Target: molybdopterin synthase sulfur carrier subunit, from an unclassified Candidatus Bathyarchaeota: MGKVKVKFFSHLRYATGMKETDMEIDDGEMLIKLIERLIQKFGSNFEDRIKDKETGTLAPFLIMVGQEEISSVNGDLNHRLSNGDVVSLLDPVGGG

Starting binder, a nanobody: QVQLVETGGGLVQAGGSLRLSCAASGNISSINLMGWFRQAPGKQRELVAAITRDGDADYADSVKGRFTISRDNTKGSVYLQMNSLKPEDTAVYYCAAWEFDRGRGIKSYWGRGTQVTVSS

Predicted starting complex, target first:
């Protein structure tokens, strides 16, 4: 069992009501599983921000795991997490 | 494509100030998010500040209250005003920019970095 720190930037702070949270993970847990746990923890306000309601897939946002930059839509969401990782989620506001 | 060039790094005494600038050139109309990262020797690169096209800014806890990010969308520039500098702020500072495309995902651009050294 490991633990990661998840940081929320931009509108994701408002969607979660906090700047950061610690999350327990299984050793080697995939990033997509962590995202699912975050949805369970924070509910529809968070889910509505990070998912496209029409398609059910993730909306575009940037994920940083330490030095790794991962796109929510075309990045490797099977990236495996380690104890002590810092995962930052950045939601760009506006068009694009 | 987009190219990023940082300026404004240097050597400064603790308690002092520096202003970093990052100029973006090329097709900047689709850049949604810009930001600053830093990497100190022997440490992982960390996010310092980010700012959206609409001007919403976020900061790492370690710099909040001391650093201010700002952005000029017409010039495609982003700035980092760094006040009350500490030796712990010593790092290479990188400018980054992201295009967000609903159908294709995220494209990132990174500058070469500029050294900031804060002496005690």
């Amino acid at each position: 069992m490991g633990k990661v720190k998840v940081k929320f930037f931009s509108h994701l702070r408002y969607a979660t009501g906090m700047k950061e949270t610690d999350m327990e993970i299984d050793d080697g847990e995939m990033l997509i599983k962590l995202i699912e746990r975050l949805i369970q923890k924070f509910g529809s306000n968070f889910e509505d921000r990070i998912k496209d309601k029409e398609t059910g897939t993730l909306a575009p946002f940037l994920i940083m795991v330490g030095q790794e930059e991962i796109s929510s839509v075309n990045g490797d969401l099977n990236h495996r997490l380690s104890n002590g990782d810092v995962v930052s989620l950045l939601d760009p506001v506006g068009g694009g | 494509q987009v190219q990023l060039v940082e300026t404004g790094g240097g050597l400064v005494q603790a308690g002092g100030s520096l202003r970093l600038s990052c100029a973006a050139s090329g097709n900047i109309s689709s850049i949604n998010l810009m930001g600053w990262f830093r990497q100190a020797p022997g440490k992982q690169r960390e996010l310092v500040a980010a700012i959206t096209r609409d001007g919403d800014a976020d900061y790492a806890d370690s710099v909040k209250g001391r650093f201010t990010i700002s952005r000029d969308n017409t010039k495609g520039s982003v700035y980092l005003q760094m006040n009350s500098l500490k030796p712990e702020d010593t790092a290479v500072y990188y400018c980054a920019a992201w295009e967000f495309d609903r159908g294709r995902g995220i494209k990132s651009y990174w500058g070469r970095g500029t050294q900031v050294t804060v002496s005690s």

Both the structures and the binding changes described here are computed, not measured: each variant is judged by how favorably a structure prediction model scores its interface with the target.

## Variant 1: W98→I

The first change is in CDR3 of the binder (residues are numbered straight along each chain). W98 lies against the target's L62, and its side chain hydrogen-bonds to the target's E69. W98→I swaps this large aromatic for a smaller, branched aliphatic.

What W98→I does, basically, is reduce predicted binding, so the baseline stays as it is. The model doesn't place I98 with confidence, so its contacts can't be read. A likely reason is size and shape: isoleucine has no ring and offers less surface to cover L62.

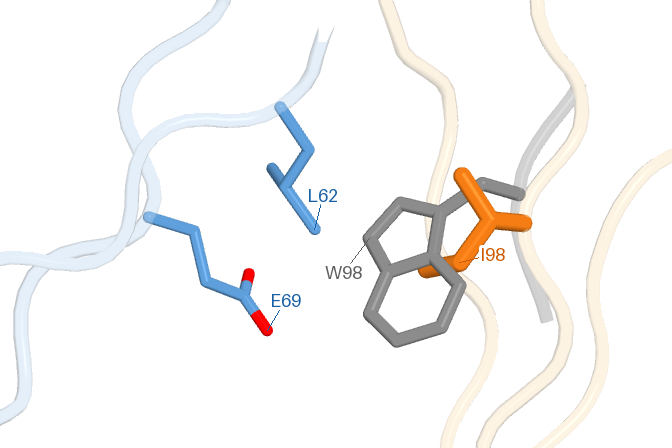
Close-up of W98→I, with the old side chain in gray, the new one in orange and the target's L62 and E69 in blue. Throughout, dashed lines are the polar contacts of just the one model drawn; only those that persist from model to model count as bonds in the text.

## Variant 2: D54→N

D54 sits in CDR2 and only grazes the target's V93 and G94. D54→N removes its negative charge while keeping nearly the same size and shape.

With D54→N, the complex is predicted to stay intact as before, and the baseline is unchanged. N54 has no lasting contact with the target. That fits a residue that had little to lose here, since the aspartate was only at the edge of the interface.

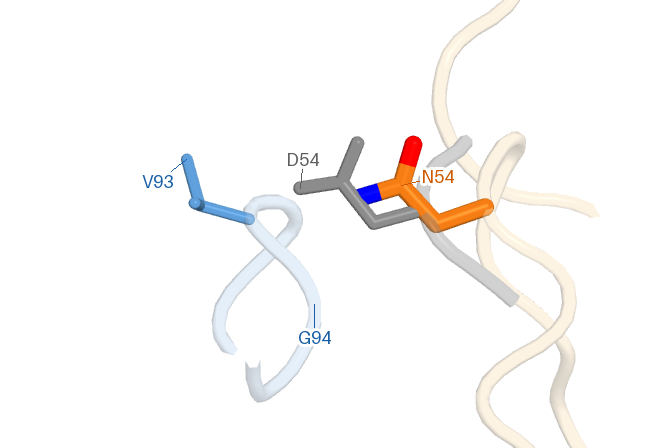
Close-up of D54→N near the target's V93 and G94.

## Variant 3: T52→E

T52, also in CDR2, rests on the target's P92 and V93, two nonpolar residues near the end of the chain. T52→E puts a longer, negatively charged side chain there.

For the binder carrying T52→E, association with the target is predicted to be strongly disfavored relative to the baseline, which carries on without it. The new side chain has no reliable modelled position. The probable problem is charge: glutamate gains little from nonpolar neighbors like P92 and V93, and it gives up water to sit beside them.

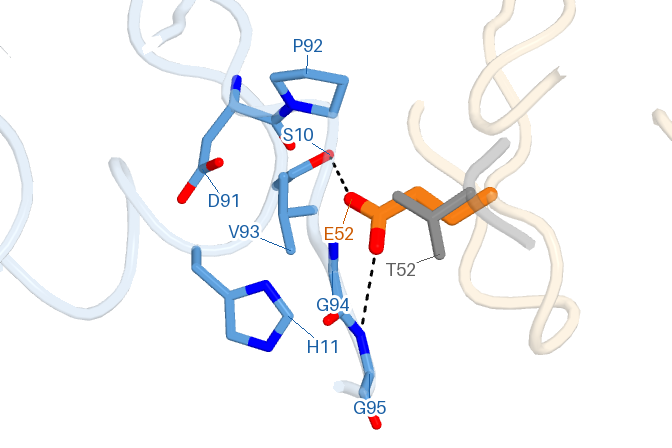
Close-up of T52→E, with the target's S10, H11, D91, P92, V93, G94 and G95.

## Variant 4: N32→G

N32 is in CDR1, at the rim of the interface, where it makes slight contact with the target's P92 and G96. N32→G takes the side chain away altogether.

So here's the deal with the N32→G variant: it is predicted to bind the target about the same. The baseline keeps N32. G32 still brushes P92 but no longer reaches G96. The asparagine side chain probably contributes little, so losing it costs little.

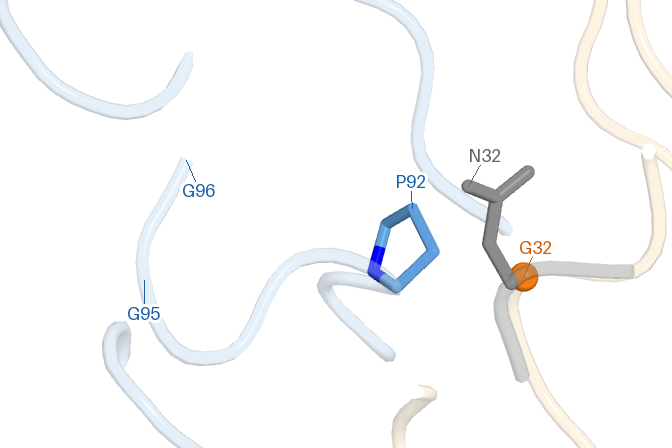
Close-up of N32→G beside the target's P92, G95 and G96.

## Variant 5: I106→L

I106 is a CDR3 residue set against the target's F61, L62 and S71. I106→L keeps the side chain nonpolar and the same size, but moves the branch point.

The I106→L substitution is predicted to be neutral with respect to affinity for the target, and the baseline keeps I106. L106 still covers L62 and S71, and trades F61 for P92. Nearby, the binder's F100 also leaves F61 and picks up V93, while the binder's Q44 loses its contact with the target's Q67. One nonpolar side chain seems to stand in for another of equal size.

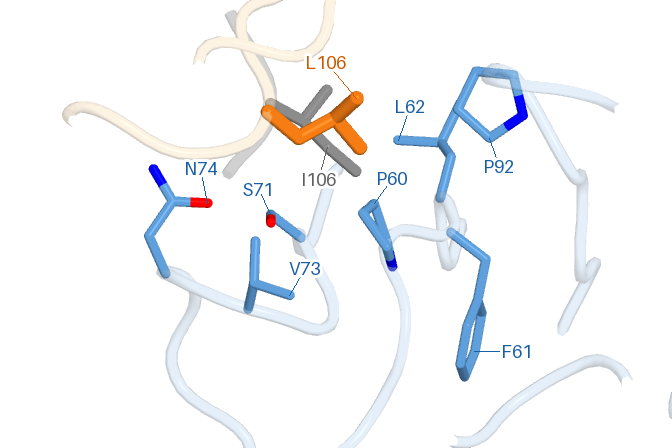
Close-up of I106→L, with the target's P60, F61, L62, S71, V73, N74 and P92.

## Variant 6: N32→Q and I106→V

Two changes come together here, on the original CDR1 and CDR3 residues. N32→Q lengthens the side chain that lightly meets the target's P92 and G96. I106→V trims the one that covers the target's F61, L62 and S71.

What N32→Q and I106→V do together, basically, is boost predicted binding. Q32 still meets P92 only lightly. V106 keeps all three neighbors of I106, and its backbone now hydrogen-bonds to S71. A smaller nonpolar side chain may let the loop sit closer, but the pair was never split, so neither change can claim the gain. The baseline now carries Q32 and V106.

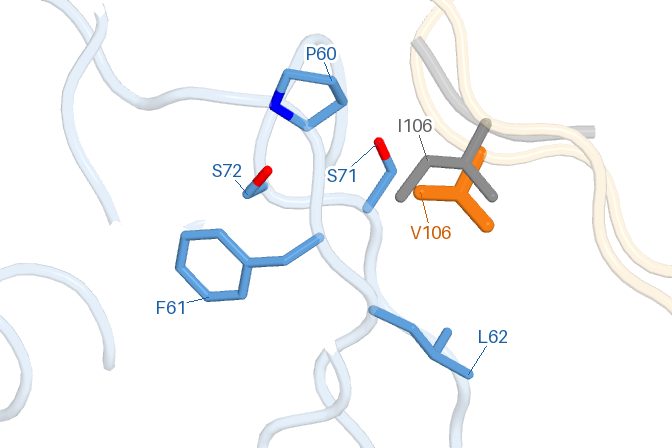
Close-up of I106→V, with the target's P60, F61, L62, S71 and S72.

## Variant 7: D58→N

D58 is a well-connected CDR2 residue. It lies against the target's F9, its side chain hydrogen-bonds to the backbone of the target's S10, and it forms a salt bridge with the target's R13. D58→N turns the acid into a neutral amide of similar size.

Owing to D58→N, the complex is predicted to strengthen. N58 keeps F9 and the bond to S10, and holds R13 by a hydrogen bond instead of a salt bridge. The binder's D56 takes up a salt bridge with R13, and the backbone of the binder's R45 now bonds to the target's Q67. A plausible reading is that the amide keeps the polar contacts without the cost of burying a full charge. N58 joins Q32 and V106 in the baseline.

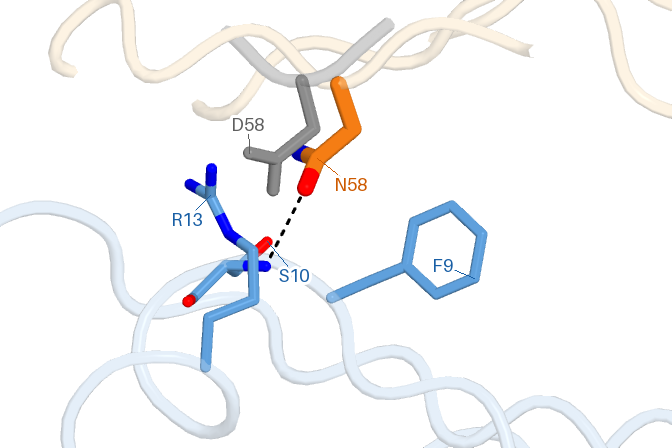
Close-up of D58→N, with the target's F9, S10 and R13.

## Variant 8: T52→Y and W98→Y

This variant changes CDR2 and CDR3 at once. In the current baseline T52 rests on the target's G94, while W98 covers L62 and hydrogen-bonds to E69. T52→Y adds a large aromatic side chain, and W98→Y replaces one aromatic with a smaller one.

For the binder carrying T52→Y and W98→Y, association with the target is predicted to be disfavored relative to the baseline, so neither is kept. Oddly, Y52 gains contacts, reaching S10, D91, P92, V93 and G94, and Y98 keeps both L62 and E69. Elsewhere, the binder's N58 loses its bond to S10 and the binder's D61 its salt bridge with the target's K19. The bulk of Y52 may disturb its surroundings, but the two changes can't be told apart.

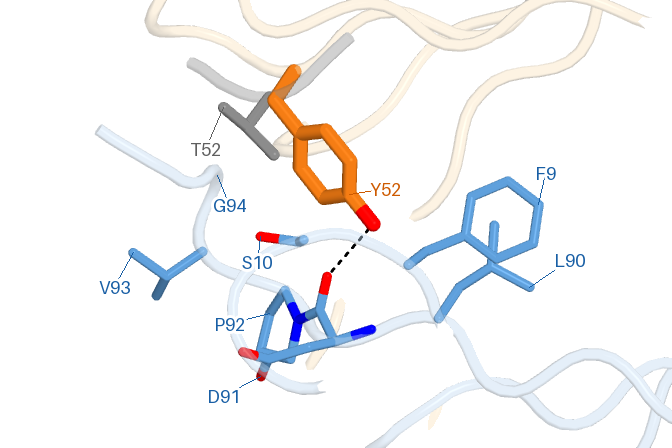
Close-up of T52→Y, with the target's F9, S10, L90, D91, P92, V93 and G94.

## Variant 9: D56→H

D56, in CDR2, has a salt bridge with the target's R13, rests on G94 and hydrogen-bonds through its side chain to the backbone of G95. D56→H replaces the acid with an aromatic ring that is mostly neutral.

So here's the deal with the D56→H variant: it is predicted to bind the target about the same, and the baseline keeps D56. H56 gives up both polar bonds and lies against S10, G94 and G95 instead. The wider contact of the larger ring probably makes up for the lost polar ones.

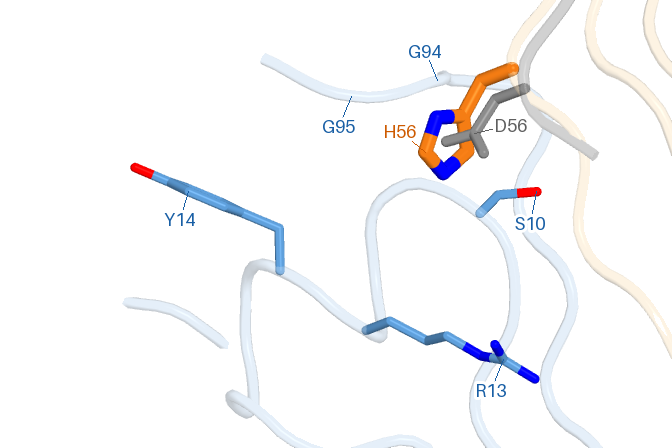
Close-up of D56→H, with the target's S10, R13, Y14, G94 and G95.

## Variant 10: F100→L

F100 reaches out from CDR3 into a nonpolar patch of the target formed by P60, F61, L62 and P92. F100→L stays nonpolar but loses the ring.

The F100→L substitution is predicted to reduce affinity for the target sharply, and the baseline keeps F100. L100 holds on to P60 alone. The binder's D56 also loses G94 and G95, and its D61 loses K19. The likely cause is size: leucine is too small to span the patch that the phenyl ring covers.

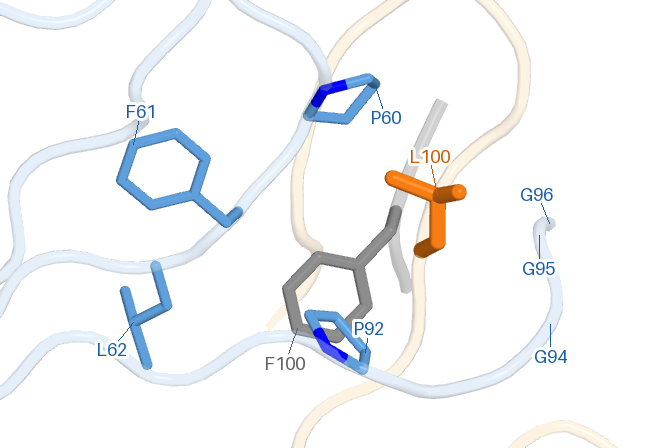
Close-up of F100→L, with the target's P60, F61, L62, P92, G94, G95 and G96.

## Variant 11: D54→N

The same change as in variant 2 returns, now on a baseline with Q32, N58 and V106. In this setting D54 rests more firmly on the target's G94.

What D54→N does this time, basically, is reduce predicted binding, so D54 stays. N54 only skims G94, G95 and G96. Elsewhere, the binder's N58 loses its hydrogen bond to R13, and W98 loses the one to E69. The lost charge is the main chemical difference, but the contacts don't show why it matters more here than it did before.

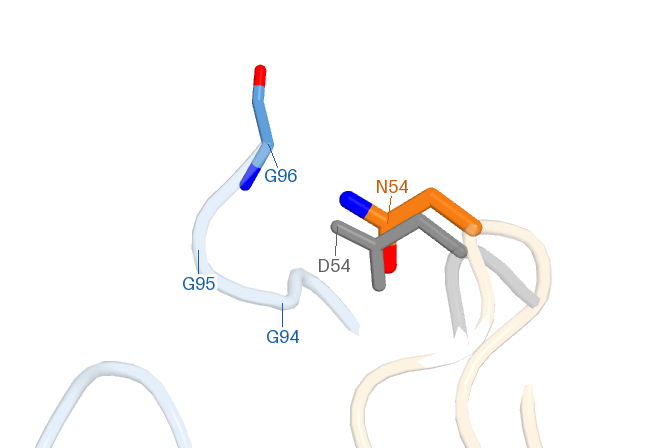
Close-up of D54→N on the later baseline, with the target's G94, G95 and G96.

## Variant 12: D56→E and N58→I

Two CDR2 neighbors change together. D56 binds R13, G94 and G95 as in variant 9, and N58 touches F9 while hydrogen-bonding to S10 and R13. D56→E lengthens the acid, and N58→I swaps a polar amide for a nonpolar side chain.

Owing to D56→E and N58→I, the complex is predicted to weaken greatly, and the baseline stays put. E56 keeps only G94, and I58 keeps only F9. Isoleucine's side chain can't hydrogen-bond, which explains the contacts lost at 58. How much of the drop belongs to each change remains open.

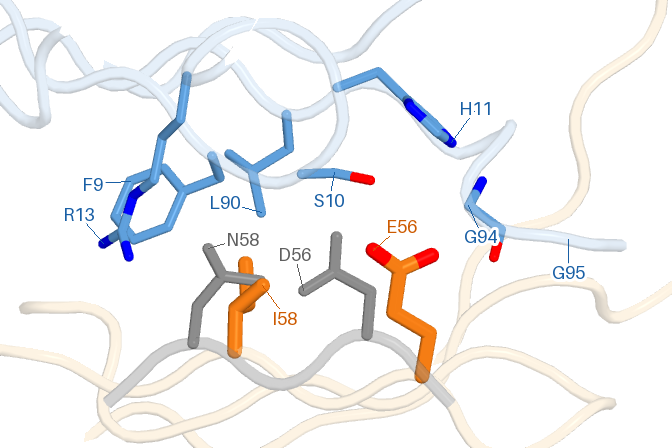
Close-up of D56→E and N58→I, with the target's F9, S10, H11, R13, L90, G94 and G95.

## Variant 13: D54→T

D54 is changed once more, from the same contact with the target's G94. D54→T removes the charge and brings in a smaller, branched side chain.

For the binder carrying D54→T, association with the target is predicted to be strongly disfavored relative to the baseline, so D54 stays. T54 has no stable contact with the target, the binder's T52 comes away from G94, and its D56 loses the salt bridge with R13. Losing the acid may unsettle this loop, though these contacts seem too few to explain so large a drop.

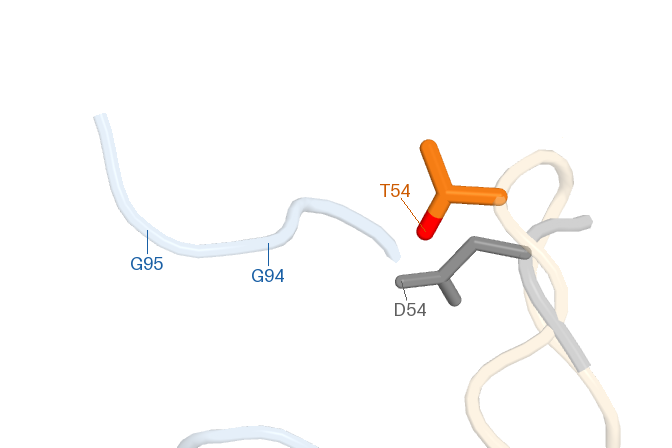
Close-up of D54→T, with the target's G94 and G95.

## Variant 14: A50→I

A50 lies at the start of CDR2 and makes no lasting contact with the target. A50→I gives this spot a much larger nonpolar side chain.

So here's the deal with the A50→I variant: it is predicted to bind the target better. I50 now lies against the target's F9 and L90. The binder's D56 and N58 lose their polar bonds to R13, though N58 still rests against it. The added nonpolar contact with F9 and L90 probably outweighs those losses. The baseline now carries Q32, I50, N58 and V106.

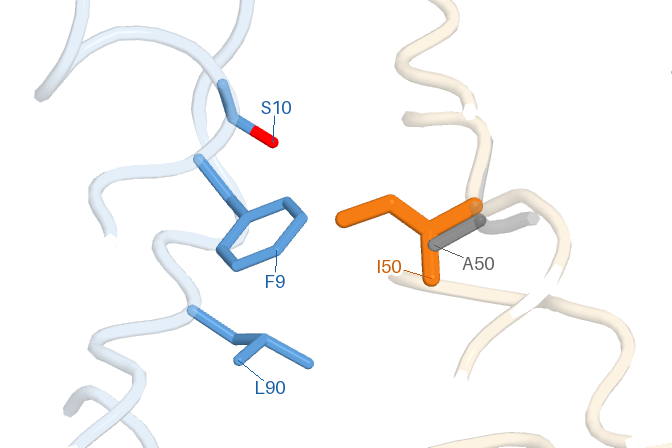
Close-up of A50→I, with the target's F9, S10 and L90.

## Variant 15: G105→E

G105 is in CDR3, where it passes close to the target's S71, V73 and N74 with no side chain of its own. G105→E adds a long, charged one.

The G105→E substitution is predicted to reduce affinity for the target severely, and the baseline keeps G105. E105 leans on N74, and the binder's L33 gains P92. In exchange, V106 loses L62, Q32 loses P92, and the backbone of R104 loses its bond to N74. A bulky side chain probably doesn't fit where the loop runs this close to the target.

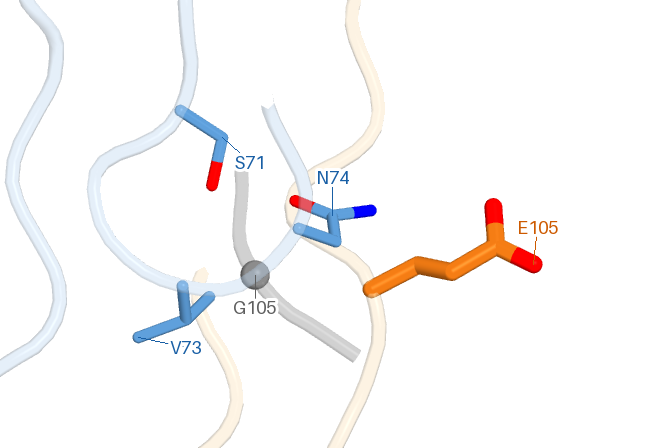
Close-up of G105→E, with the target's S71, V73 and N74.

## Variant 16: D101→N

D101, in CDR3, comes only marginally near the target's P60 and V73. D101→N removes the charge at almost constant size.

What D101→N does, basically, is leave predicted binding as it was, and the baseline keeps D101. N101 has the same marginal contacts, and the binder's R102 newly touches P60. With so little contact at this position, the charge probably has little to act on.

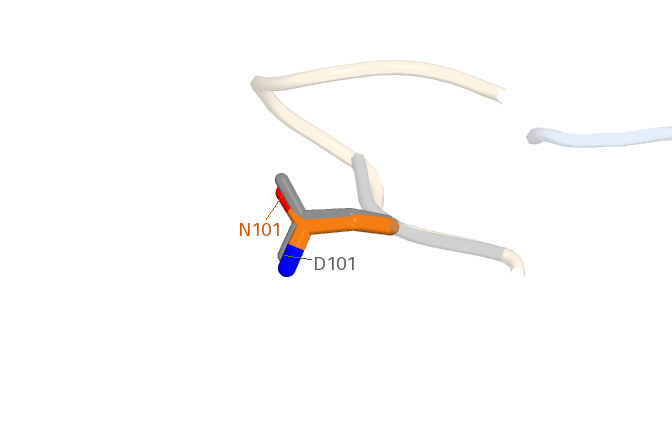
Close-up of D101→N, where no target residue is close enough to be drawn.

## Variant 17: S108→L

S108 is a small polar residue late in CDR3, hydrogen-bonded to the target's E69. S108→L makes the side chain larger and nonpolar.

Owing to S108→L, the complex is predicted to weaken greatly, so S108 stays. The model gives L108 no dependable position. Leucine's side chain can't hydrogen-bond, and a nonpolar group is a poor partner for the acidic E69.

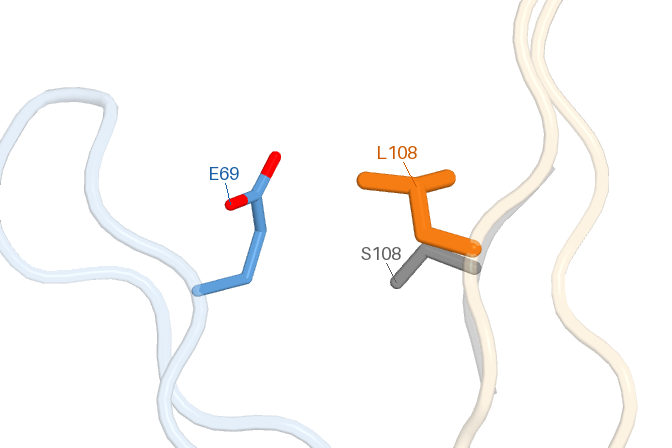
Close-up of S108→L beside the target's E69.

## Variant 18: W98→F

The last change returns to W98, which still covers the target's L62 and hydrogen-bonds to E69. W98→F keeps an aromatic ring but drops the polar group.

For the binder carrying W98→F, association with the target is predicted to be on par with the baseline, which keeps W98. F98 covers L62 and adds M64. The binder's R45 forms a salt bridge with E69, and V106 gains F61. Keeping an aromatic ring seems to be enough here, perhaps helped by R45 taking over at E69.

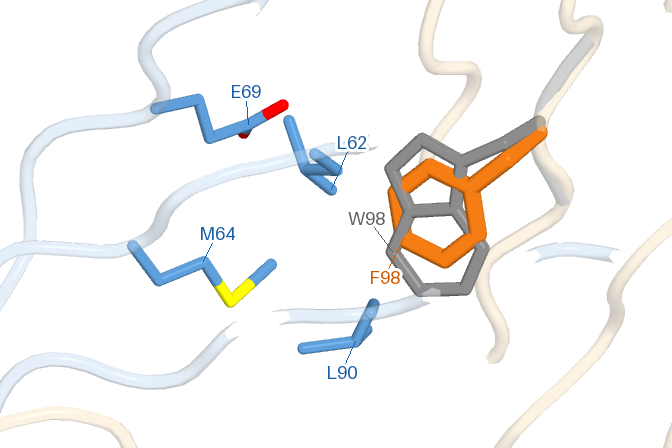
Close-up of W98→F, with the target's L62, M64, E69 and L90.

## Final design

The best design overall is the baseline from variant 14, with N32→Q, A50→I, D58→N and I106→V. Its predicted binding is far better than that of the starting nanobody: QVQLVETGGGLVQAGGSLRLSCAASGNISSIQLMGWFRQAPGKQRELVAIITRDGDANYADSVKGRFTISRDNTKGSVYLQMNSLKPEDTAVYYCAAWEFDRGRGVKSYWGRGTQVTVSS

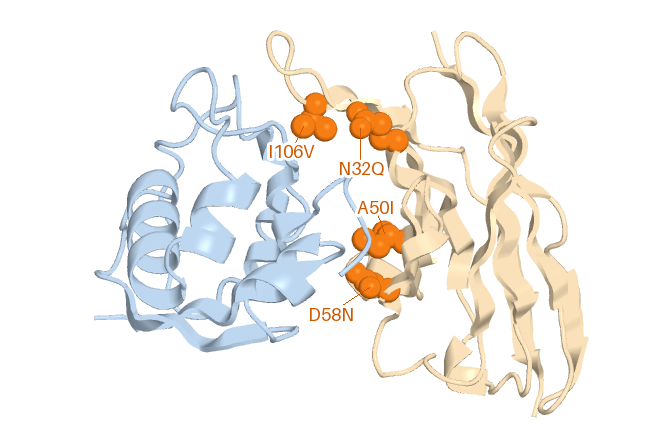
The whole final complex, with the target in pale blue, the binder in pale orange and the side chains that differ from the start as orange spheres.

## What this target wants from a binder

The predictions favor nonpolar side chains over the target's nonpolar surface. Position 100 needs a full aromatic ring to cover P60, F61, L62 and P92, since leucine falls well short. Position 98 also favors a large aromatic: W and F come out level, I is worse, and Y is tested only alongside another change. At position 50, isoleucine makes good use of F9 and L90. Position 106 takes I or L equally well, and V appears only within a favorable pair.

Around E69, small and polar is the safer choice. S108 hydrogen-bonds to it, as does the untested W110, and leucine at 108 is strongly disfavored.

In CDR2, position 58 does best with a neutral side chain that can still hydrogen-bond, as asparagine does beside S10 and R13. Position 54 is best left as aspartate: asparagine is harmless at first but costly on a later baseline, and threonine is worse still. Position 56 tolerates histidine, while glutamate there is tested only together with N58→I. Bonds to R13 are not essential, because A50→I improves the prediction while losing two of them.

Things to avoid are an acid at position 52, near P92 and V93, and a bulky charged side chain at position 105, where the loop runs close to the target. Positions 32 and 101 touch the target only lightly, and the single changes tried there, N32→G and D101→N, make no clear difference.